A site built from aromatic rings, exposed loop backbone and scattered charges poses a mixed chemical problem: a binder has to cover the nonpolar surface without leaving polar groups buried and unpaired. The site studied here belonged to an NAD(P)-binding protein from Leotiomycetes incertae sedis, and its partner was a helical minibinder of 94 residues. All structures and binding changes came from a model's predictions for each variant, and none was measured.

Target sequence: MASYLITGSSRGIGLEVTKLLASSSDVGVVFATSRSLSQALQDVIASSGGRVHFVPLEVTKEDSIAVAVREVTEKLGAGNGLDVLINNAGIQIQDSLSDMHALAESFEVNVAAVQKVSSAFLPLLFLGVQKKLVTIGTDLGSITNAERYAAIAPFPSYKITKAAVNMLMKQFALELGPKGFTVFPINPGWLKTDMGGPYAYLEPIVGAKQIIEIIQKSNTADNGSFRSLYVDGHEFYDGKNLPW

Starting binder sequence: GVHIAEAAVQGLVFDPNFDLDGLLDSLLNAEADKQGPTPRDRRAFVDFGRTMLRHVFREGVEDFKANQDPNDAANRAQLQQDLEGDFHKFLYNF

Structure prediction before any mutation:
């Protein structure tokens, strides 16, 4: 039974993935991490039968990361590793090409923090069995598909950081693949959020189920791929890898 | 924000032959006009947006008809606002 760590688990898709991992028979323990413990995440922990542990983690702070590594190491026990790391924490700040005021902050959270968290947990992942390093990306970061998104999420700092994290994942994939790692970003799809109307694009639970299935079915042949969802009957969620 | 005309909402609800793709193309081209894209960039955006939003608008109208009185003008006004909101989220909360 596999051990998971997920960042940004107190809300949104991170919370939905945490809920589903908590009820999966293939999952032994989930380290649900976020800056603070939301009521929604506390409810998941309470109903998890002891399988979900909250670990405080501020992904941009090296001392917080170091504390989180120690807490996870202690909970896993001597000689046991982490199987799957899911980098989900991120921000989307609105700006424009004429005033990219959000670039530095967005880069710190969406790129630099991913590198820091991933590198800090690498020793535990090397002790793990599955060796999976996953990041929640987006097709918005695809240079190849940029024209598709010309008027969609017109926040260039966000898009730039998501292209940058794609390259970061490729760099990890190139270095760690020979060591048995499977490393990839996943496009989580366009998910219904609390701010959406009642009418659906994908329900968050549909996106979360697909993310978990992709991770669980992945192997070293998938290393360095830009992964996307499969939703039966949906033209754009056809399960094919996205272009960079 | 985007505006969907009341007549279009009535067409979506009451006319089984209403041209949803035409409505979506009109809305998406109006957004593309703000950016000044090349014909290729516009085509890519509009083709993608039509396909994604077709699904969303169809599901929204079907859910509305299953759960609300479609003859009530206030209910249709709420549907209009919800669809406009979904279009906005497609652009800004993707």
């Amino acid at each position: 039974m596999a051990s998971y760590l997920i960042t940004g688990s107190s809300r949104g898709i991170g919370l939905e993935v945490t809920k589903l991992l908590a009820s999966s028979s293939d999952v032994g323990v989930v380290f649900a991490t976020s800056r603070s413990l939301s009521q929604a995440l506390q409810d998941v922990i309470a109903s998890s039968g002891g399988r979900v542990h909250f670990v405080p983690l501020e992904v941009t702070k090296e001392d917080s990361i170091a504390v989180a590594v120690r807490e996870v190491t202690e909970k896993l026990g001597a000689g046991n590793g982490l199987d799957v790391l899911i980098n989900n924490a991120g921000i989307q700040i609105q700006d424009s090409l004429s005033d990219m005021h959000a670039l530095a902050e967005s880069f710190e959270v969406n790129v630099a923090a991913v590198q820091k968290v991933s590198s800090a947990f690498l020793p535990l992942l090397f002790l793990g069995v599955q060796k999976k390093l996953v990041t929640i990306g987006t097709d918005l970061g695809s240079i190849t598909n940029a024209e598709r998104y010309a008027a969609i999420a017109p926040f260039p700092s966000y898009k730039i950081t998501k292209a940058a994290v794609n390259m970061l994942m490729k760099q990890f994939a190139l270095e760690l693949g020979p060591k048995g790692f499977t490393v990839f970003p996943i496009n989580p799809g366009w998910l219904k959020t609390d701010m959406g109307g009642p009418y659906a694009y994908l329900e968050p639970i549909v996106g979360a189920k697909q993310i978990i299935e992709i991770i669980q079915k992945s192997n070293t042949a998938d290393n360095g791929s830009f992964r996307s969802l499969y939703v039966d009957g949906h033209e754009f969620y056809d399960g094919k890898n996205l272009p960079w | 924000g985007v505006h969907i005309a009341e007549a279009a909402v009535q067409g979506l609800v009451f006319d089984p032959n209403f041209d949803l793709d035409g409505l979506l193309d009109s809305l998406l081209n109006a957004e593309a006009d703000k950016q000044g894209p090349t014909p290729r960039d516009r085509r890519a955006f509009v083709d993608f947006g039509r396909t994604m939003l077709r699904h969303v608008f169809r599901e929204g109208v079907e859910d509305f008809k299953a759960n609300q009185d479609p003859n009530d003008a206030a209910n249709r006004a709420q549907l209009q606002q919800d669809l406009e909101g979904d279009f906005h989220k497609f652009l800004y909360n993707f």

Each design was compared with the baseline, the best binder up to that point, beginning with the starting sequence. All replacements were in the binder.

With A44T and F94R, computed binding went down. Ala44 had rested against target Glu147, and the terminal Phe94 among target Leu140, Tyr149, Ile152 and Trp190. Arginine probably suited that nonpolar pocket poorly, but the variant could not be placed reliably, and the two effects could not be separated.

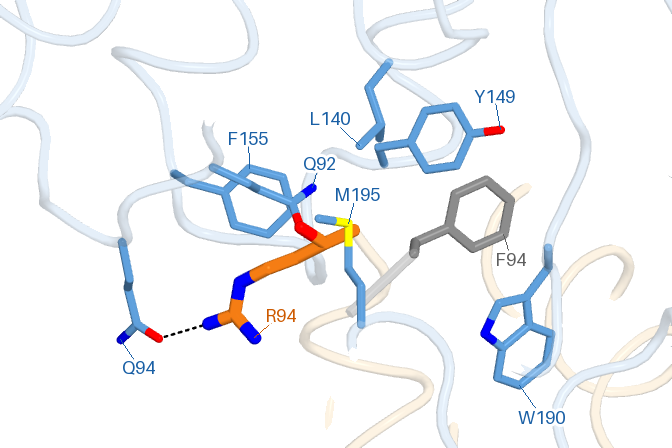
F94R near target Leu140, Tyr149 and Trp190, with the old side chain gray, the new one orange and target residues blue. The close-ups each come from a single predicted structure, whose polar contacts are dashed; some don't hold up in repeat predictions, and the text doesn't count them.

Pairing A44K with V56W also lowered computed binding. Val56, in helix 3, had touched target Trp190 and Tyr201. Tryptophan may have been too bulky there, although no dependable complex was predicted and the lysine could have contributed.

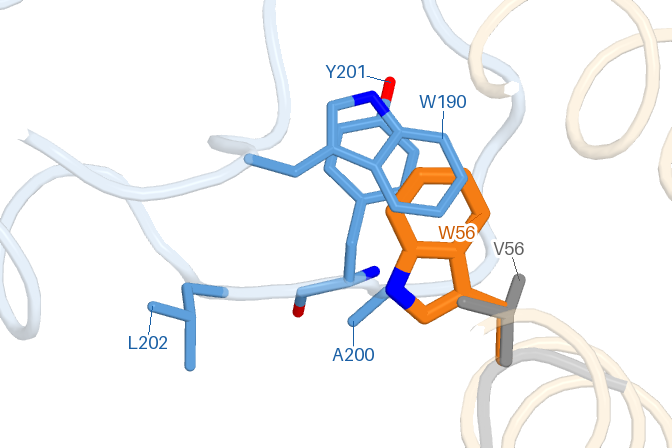
V56W, overlaid on the baseline's pose, near target Trp190 and Tyr201.

M52L alone sent computed binding down. Met52, in helix 3, had lain against target Trp190, Phe236 and Tyr237, whereas the variant's placement was uncertain. Since leucine is similarly nonpolar, these rings may have favored methionine's flexible, unbranched shape or its polarizable sulfur.

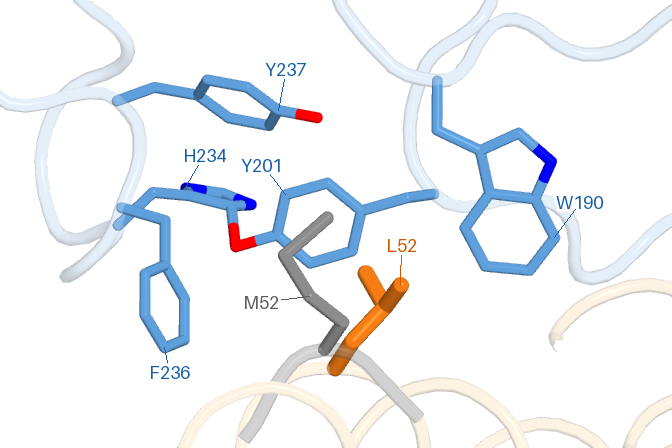
M52L near target Trp190, Phe236 and Tyr237.

D86A and K89D together raised computed binding, and both were carried forward. In helix 4, Ala86 kept the contact that Asp86 had made with target Tyr199. Lys89 had hydrogen-bonded to the backbone of target Met195; Asp89 bonded instead to the backbone of Tyr199 and lay against Trp190, Gly197 and Tyr199. Binder Asp82 also gained a hydrogen bond to Tyr199, while some helix 3 contacts were lost. Removing a charge beside the ring and pairing differently with the loop were both plausible contributors.

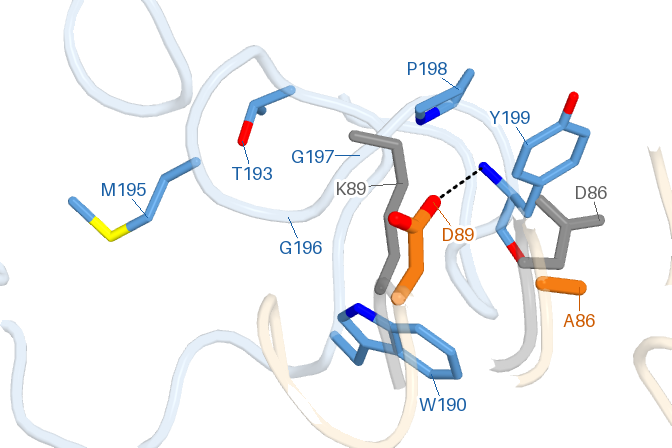
K89D and D86A near target Trp190, Met195, Gly197 and Tyr199.

After R40E, computed binding stayed about the same, so Arg40 was retained. Its salt bridge to target Glu147 disappeared, and Glu40 found no lasting partner, suggesting that this ion pair had contributed little.

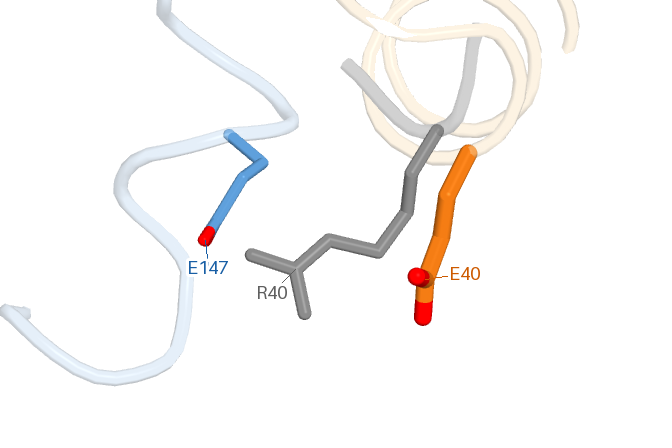
R40E near target Glu147.

Computed binding fell with F94D. Aspartate hydrogen-bonded to target Thr138 and Tyr158, made a backbone hydrogen bond with Met195 and still touched Leu140, but the phenylalanine's contacts with Tyr149, Ile152 and Trp190 were gone. The new polar bonds apparently could not repay the loss of a ring in a nonpolar pocket.

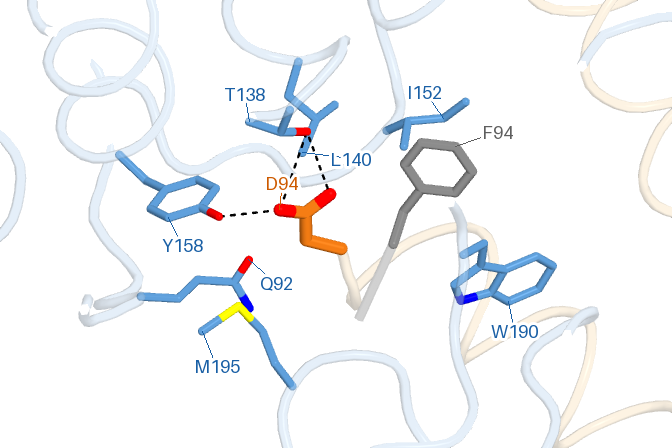
F94D near target Thr138, Leu140, Tyr158 and Met195.

D41E moved computed binding up and joined the baseline. Asp41, in helix 3, had held its negative charge close to that of target Glu147. Glu41 still touched that residue without the close approach of like charges, probably because its extra methylene let the carboxylate sit farther away.

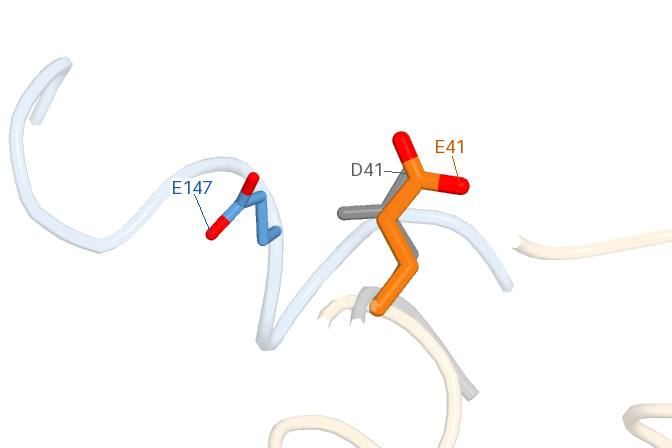
D41E near target Glu147.

The design with G85M and L91E, both in helix 4, showed lower computed binding. Met85 leaned on target Tyr199, which glycine had only grazed. Glu91 kept the backbone hydrogen bond to target Ala153 and met Ile152, while binder Phe48 lost its own contact with Ile152 and His55 lost a hydrogen bond to target Glu235. A charge beside isoleucine may have been costly, but neither replacement was tested alone.

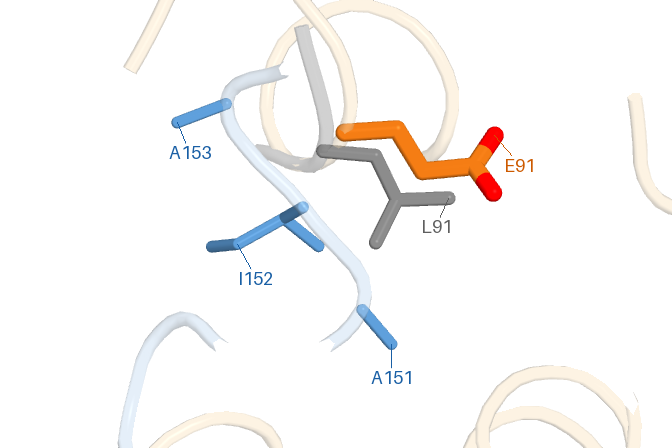
L91E near target Ala151, Ile152 and Ala153.

A8D with A66K left computed binding essentially level, and neither was kept. These positions, in helices 1 and 3, had no persistent contact with the target before or after. Contacts shifted elsewhere, including the loss of polar links to target Glu235, with little net effect.

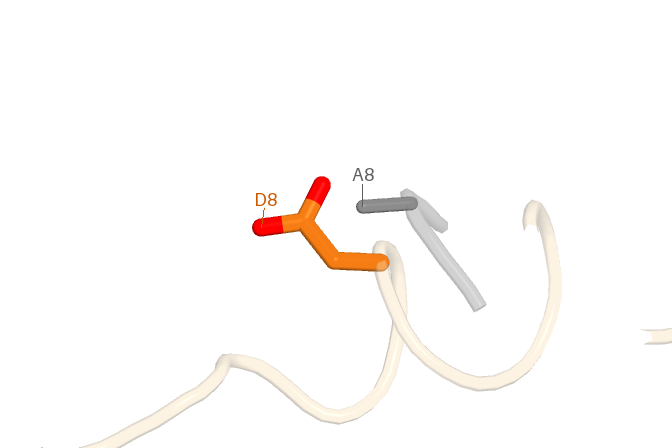
A8D, with no target residue close enough to be drawn.

A44E made no appreciable difference to computed binding and was set aside. Alanine had touched target Glu147, and glutamate reached Arg148 as well. Attraction to the arginine may have offset repulsion from the neighboring acid.

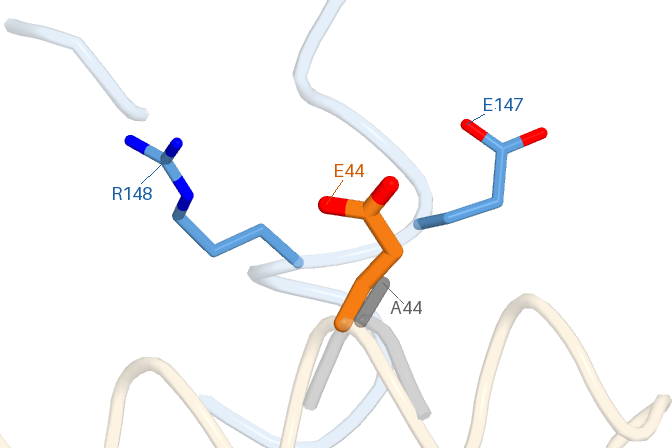
A44E near target Glu147 and Arg148.

With V56L, computed binding again held steady. Leucine preserved valine's contact with target Tyr201 and added Trp190. The position apparently had room for a slightly larger aliphatic group without benefiting from it, and Val56 remained.

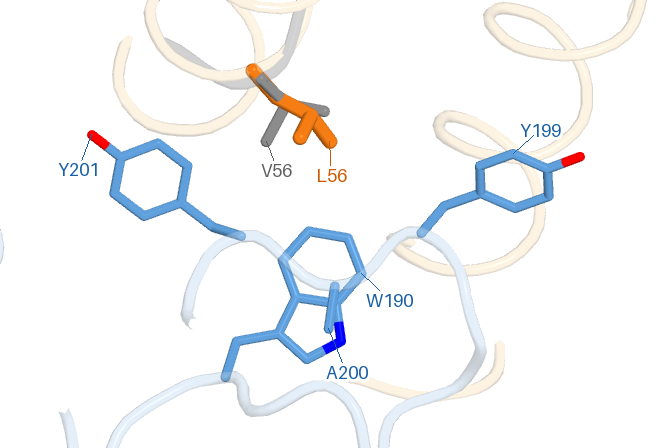
V56L near target Trp190 and Tyr201.

A44Y and M52Y drove computed binding far down. In the baseline, Ala44 touched target Glu147, and Met52 fitted against His234, Phe236 and Tyr237. The variant had no trustworthy arrangement on the target. A rigid ring crowding the methionine's space would agree with the sensitivity seen for M52L, although Tyr44 could have shared the cost.

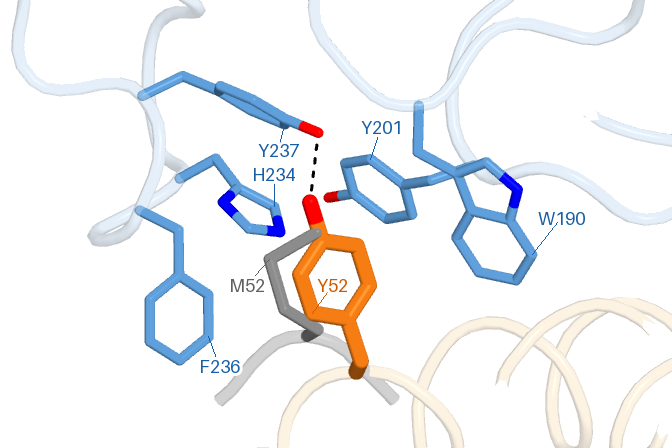
M52Y near target His234, Phe236 and Tyr237.

Computed binding dropped steeply with F45W and M52I. Phe45, in helix 3, had covered target Ala151 and Ile152, whereas tryptophan met Arg148 and Ile152. Ile52 kept target Tyr237 and reached Trp190 but gave up His234 and Phe236. Binder Phe48 and Phe90 both lost contact with Ile152, suggesting that the larger ring, the branched chain or both had disturbed the surrounding packing.

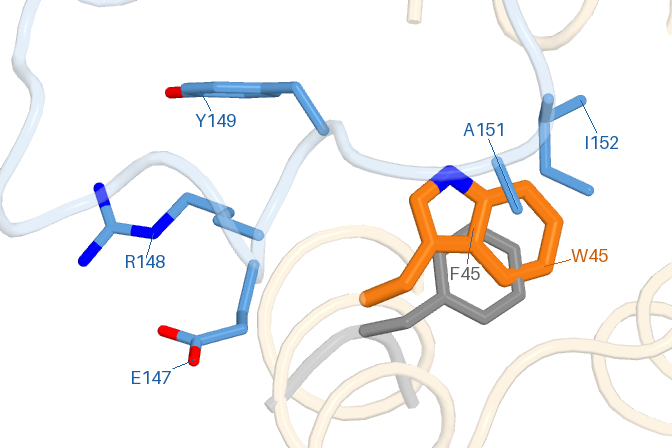
F45W near target Arg148, Ala151 and Ile152.

Combining M52P with F90I brought a large fall in computed binding. Besides changing the methionine, this design removed the helix 4 ring that had bridged target Ile152 and Trp190. No reliable new contacts could be assigned. Proline may have distorted helix 3, and isoleucine may have lacked the reach of phenylalanine.

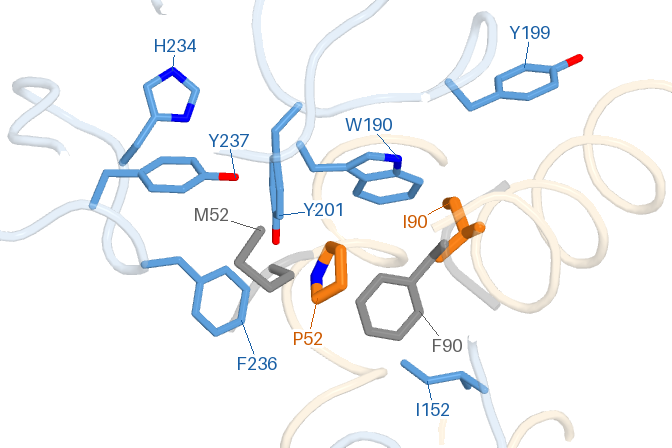
M52P and F90I near target Ile152, Trp190, Phe236 and Tyr237.

With R54Y and D89Y, computed binding went down sharply. Arg54, in helix 3, had formed a salt bridge with target Glu235, but Tyr54 made no stable contact. Tyr89 touched only target Gly196, giving up aspartate's hydrogen bond to the Tyr199 backbone. Losing polar links on both helices offered a likely explanation, though the share of each was unknown.

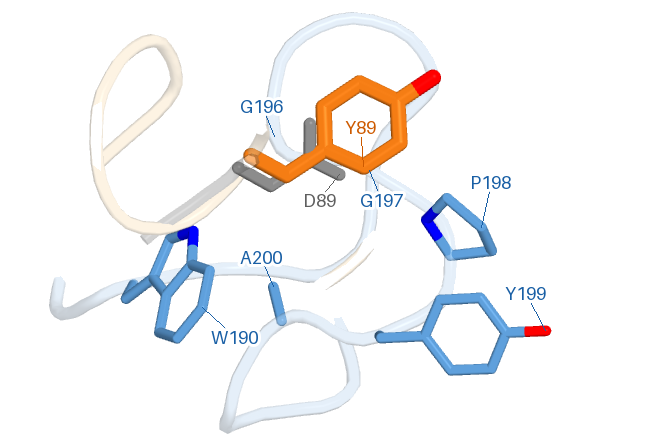
D89Y near target Trp190, Gly196 and Tyr199.

P37L and E59D sent computed binding far up, and both entered the baseline. Pro37, in a binder loop, had made no sustained contact, whereas leucine covered target Ala150 and Ala151. Glu59 had hydrogen-bonded to target Tyr201, which the shorter Asp59 scarcely reached. Binder Glu41 and Ala44 also gained contacts with Ala150 and Arg148, respectively. Added nonpolar burial was a plausible cause, but the pairing left the credit unresolved.

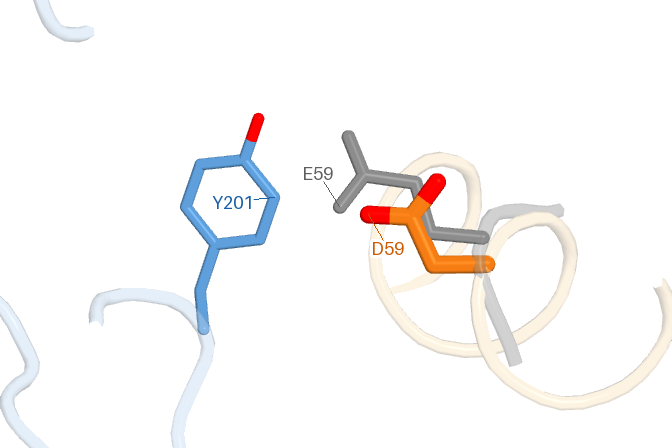
E59D near target Tyr201.

D89I together with F90D lowered computed binding greatly. Isoleucine could not reproduce the side-chain hydrogen bond from Asp89 to the target Tyr199 backbone, and aspartate put a charge where Phe90 had met target Ile152 and Trp190. Either mismatch could have mattered, but the predicted complex was too uncertain to show new contacts.

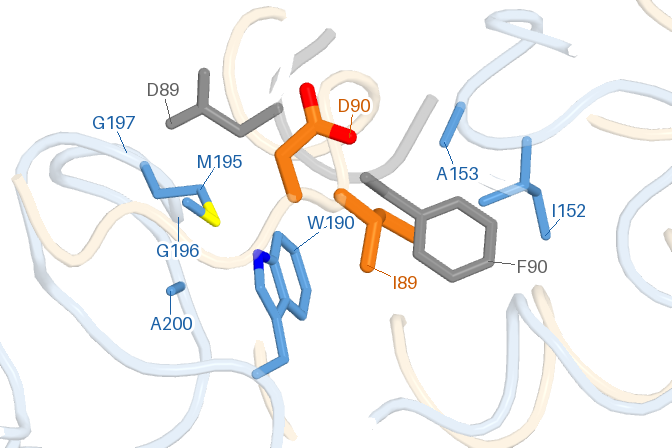
D89I and F90D, overlaid on the baseline's pose, near target Ile152, Trp190 and Gly197.

The best design overall carried P37L, D41E, E59D, D86A and K89D, and its computed binding was far above that of the starting binder.

Final binder sequence: GVHIAEAAVQGLVFDPNFDLDGLLDSLLNAEADKQGLTPRERRAFVDFGRTMLRHVFRDGVEDFKANQDPNDAANRAQLQQDLEGAFHDFLYNF

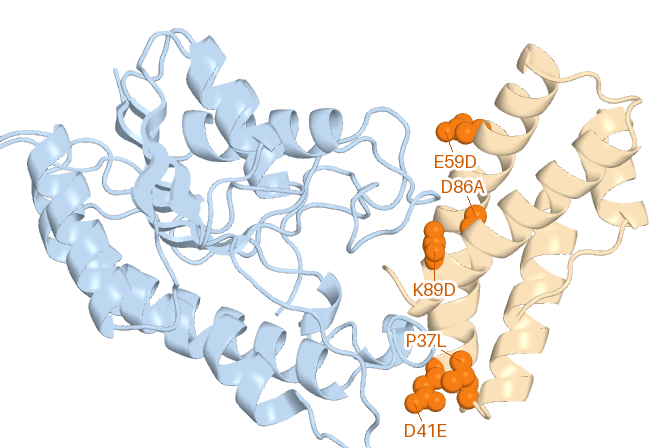
The final complex, with the target pale blue, the binder pale orange and side chains that differ from the start as orange spheres.

Taken together, the predictions favored a binder that laid nonpolar side chains over target Ile152, Trp190 and their neighbors. Binder Phe45, Phe48, Phe90 and Phe94 formed that surface, with the flexible Met52 against target His234, Phe236 and Tyr237. Single replacements supported the roles of Met52 and Phe94, while the others rested on contacts or paired changes. Around this center, the predictions favored glutamate over aspartate at binder position 41 and, as pairs, Leu37 with Asp59 and Ala86 with a backbone-bonding Asp89. Binder positions 40, 44 and 56 tolerated the single replacements tried. The changes to avoid, on this computed evidence, were charges at binder position 94 and probably 90, branched or cyclic side chains at 52, and probably any loss of the aspartate at 89.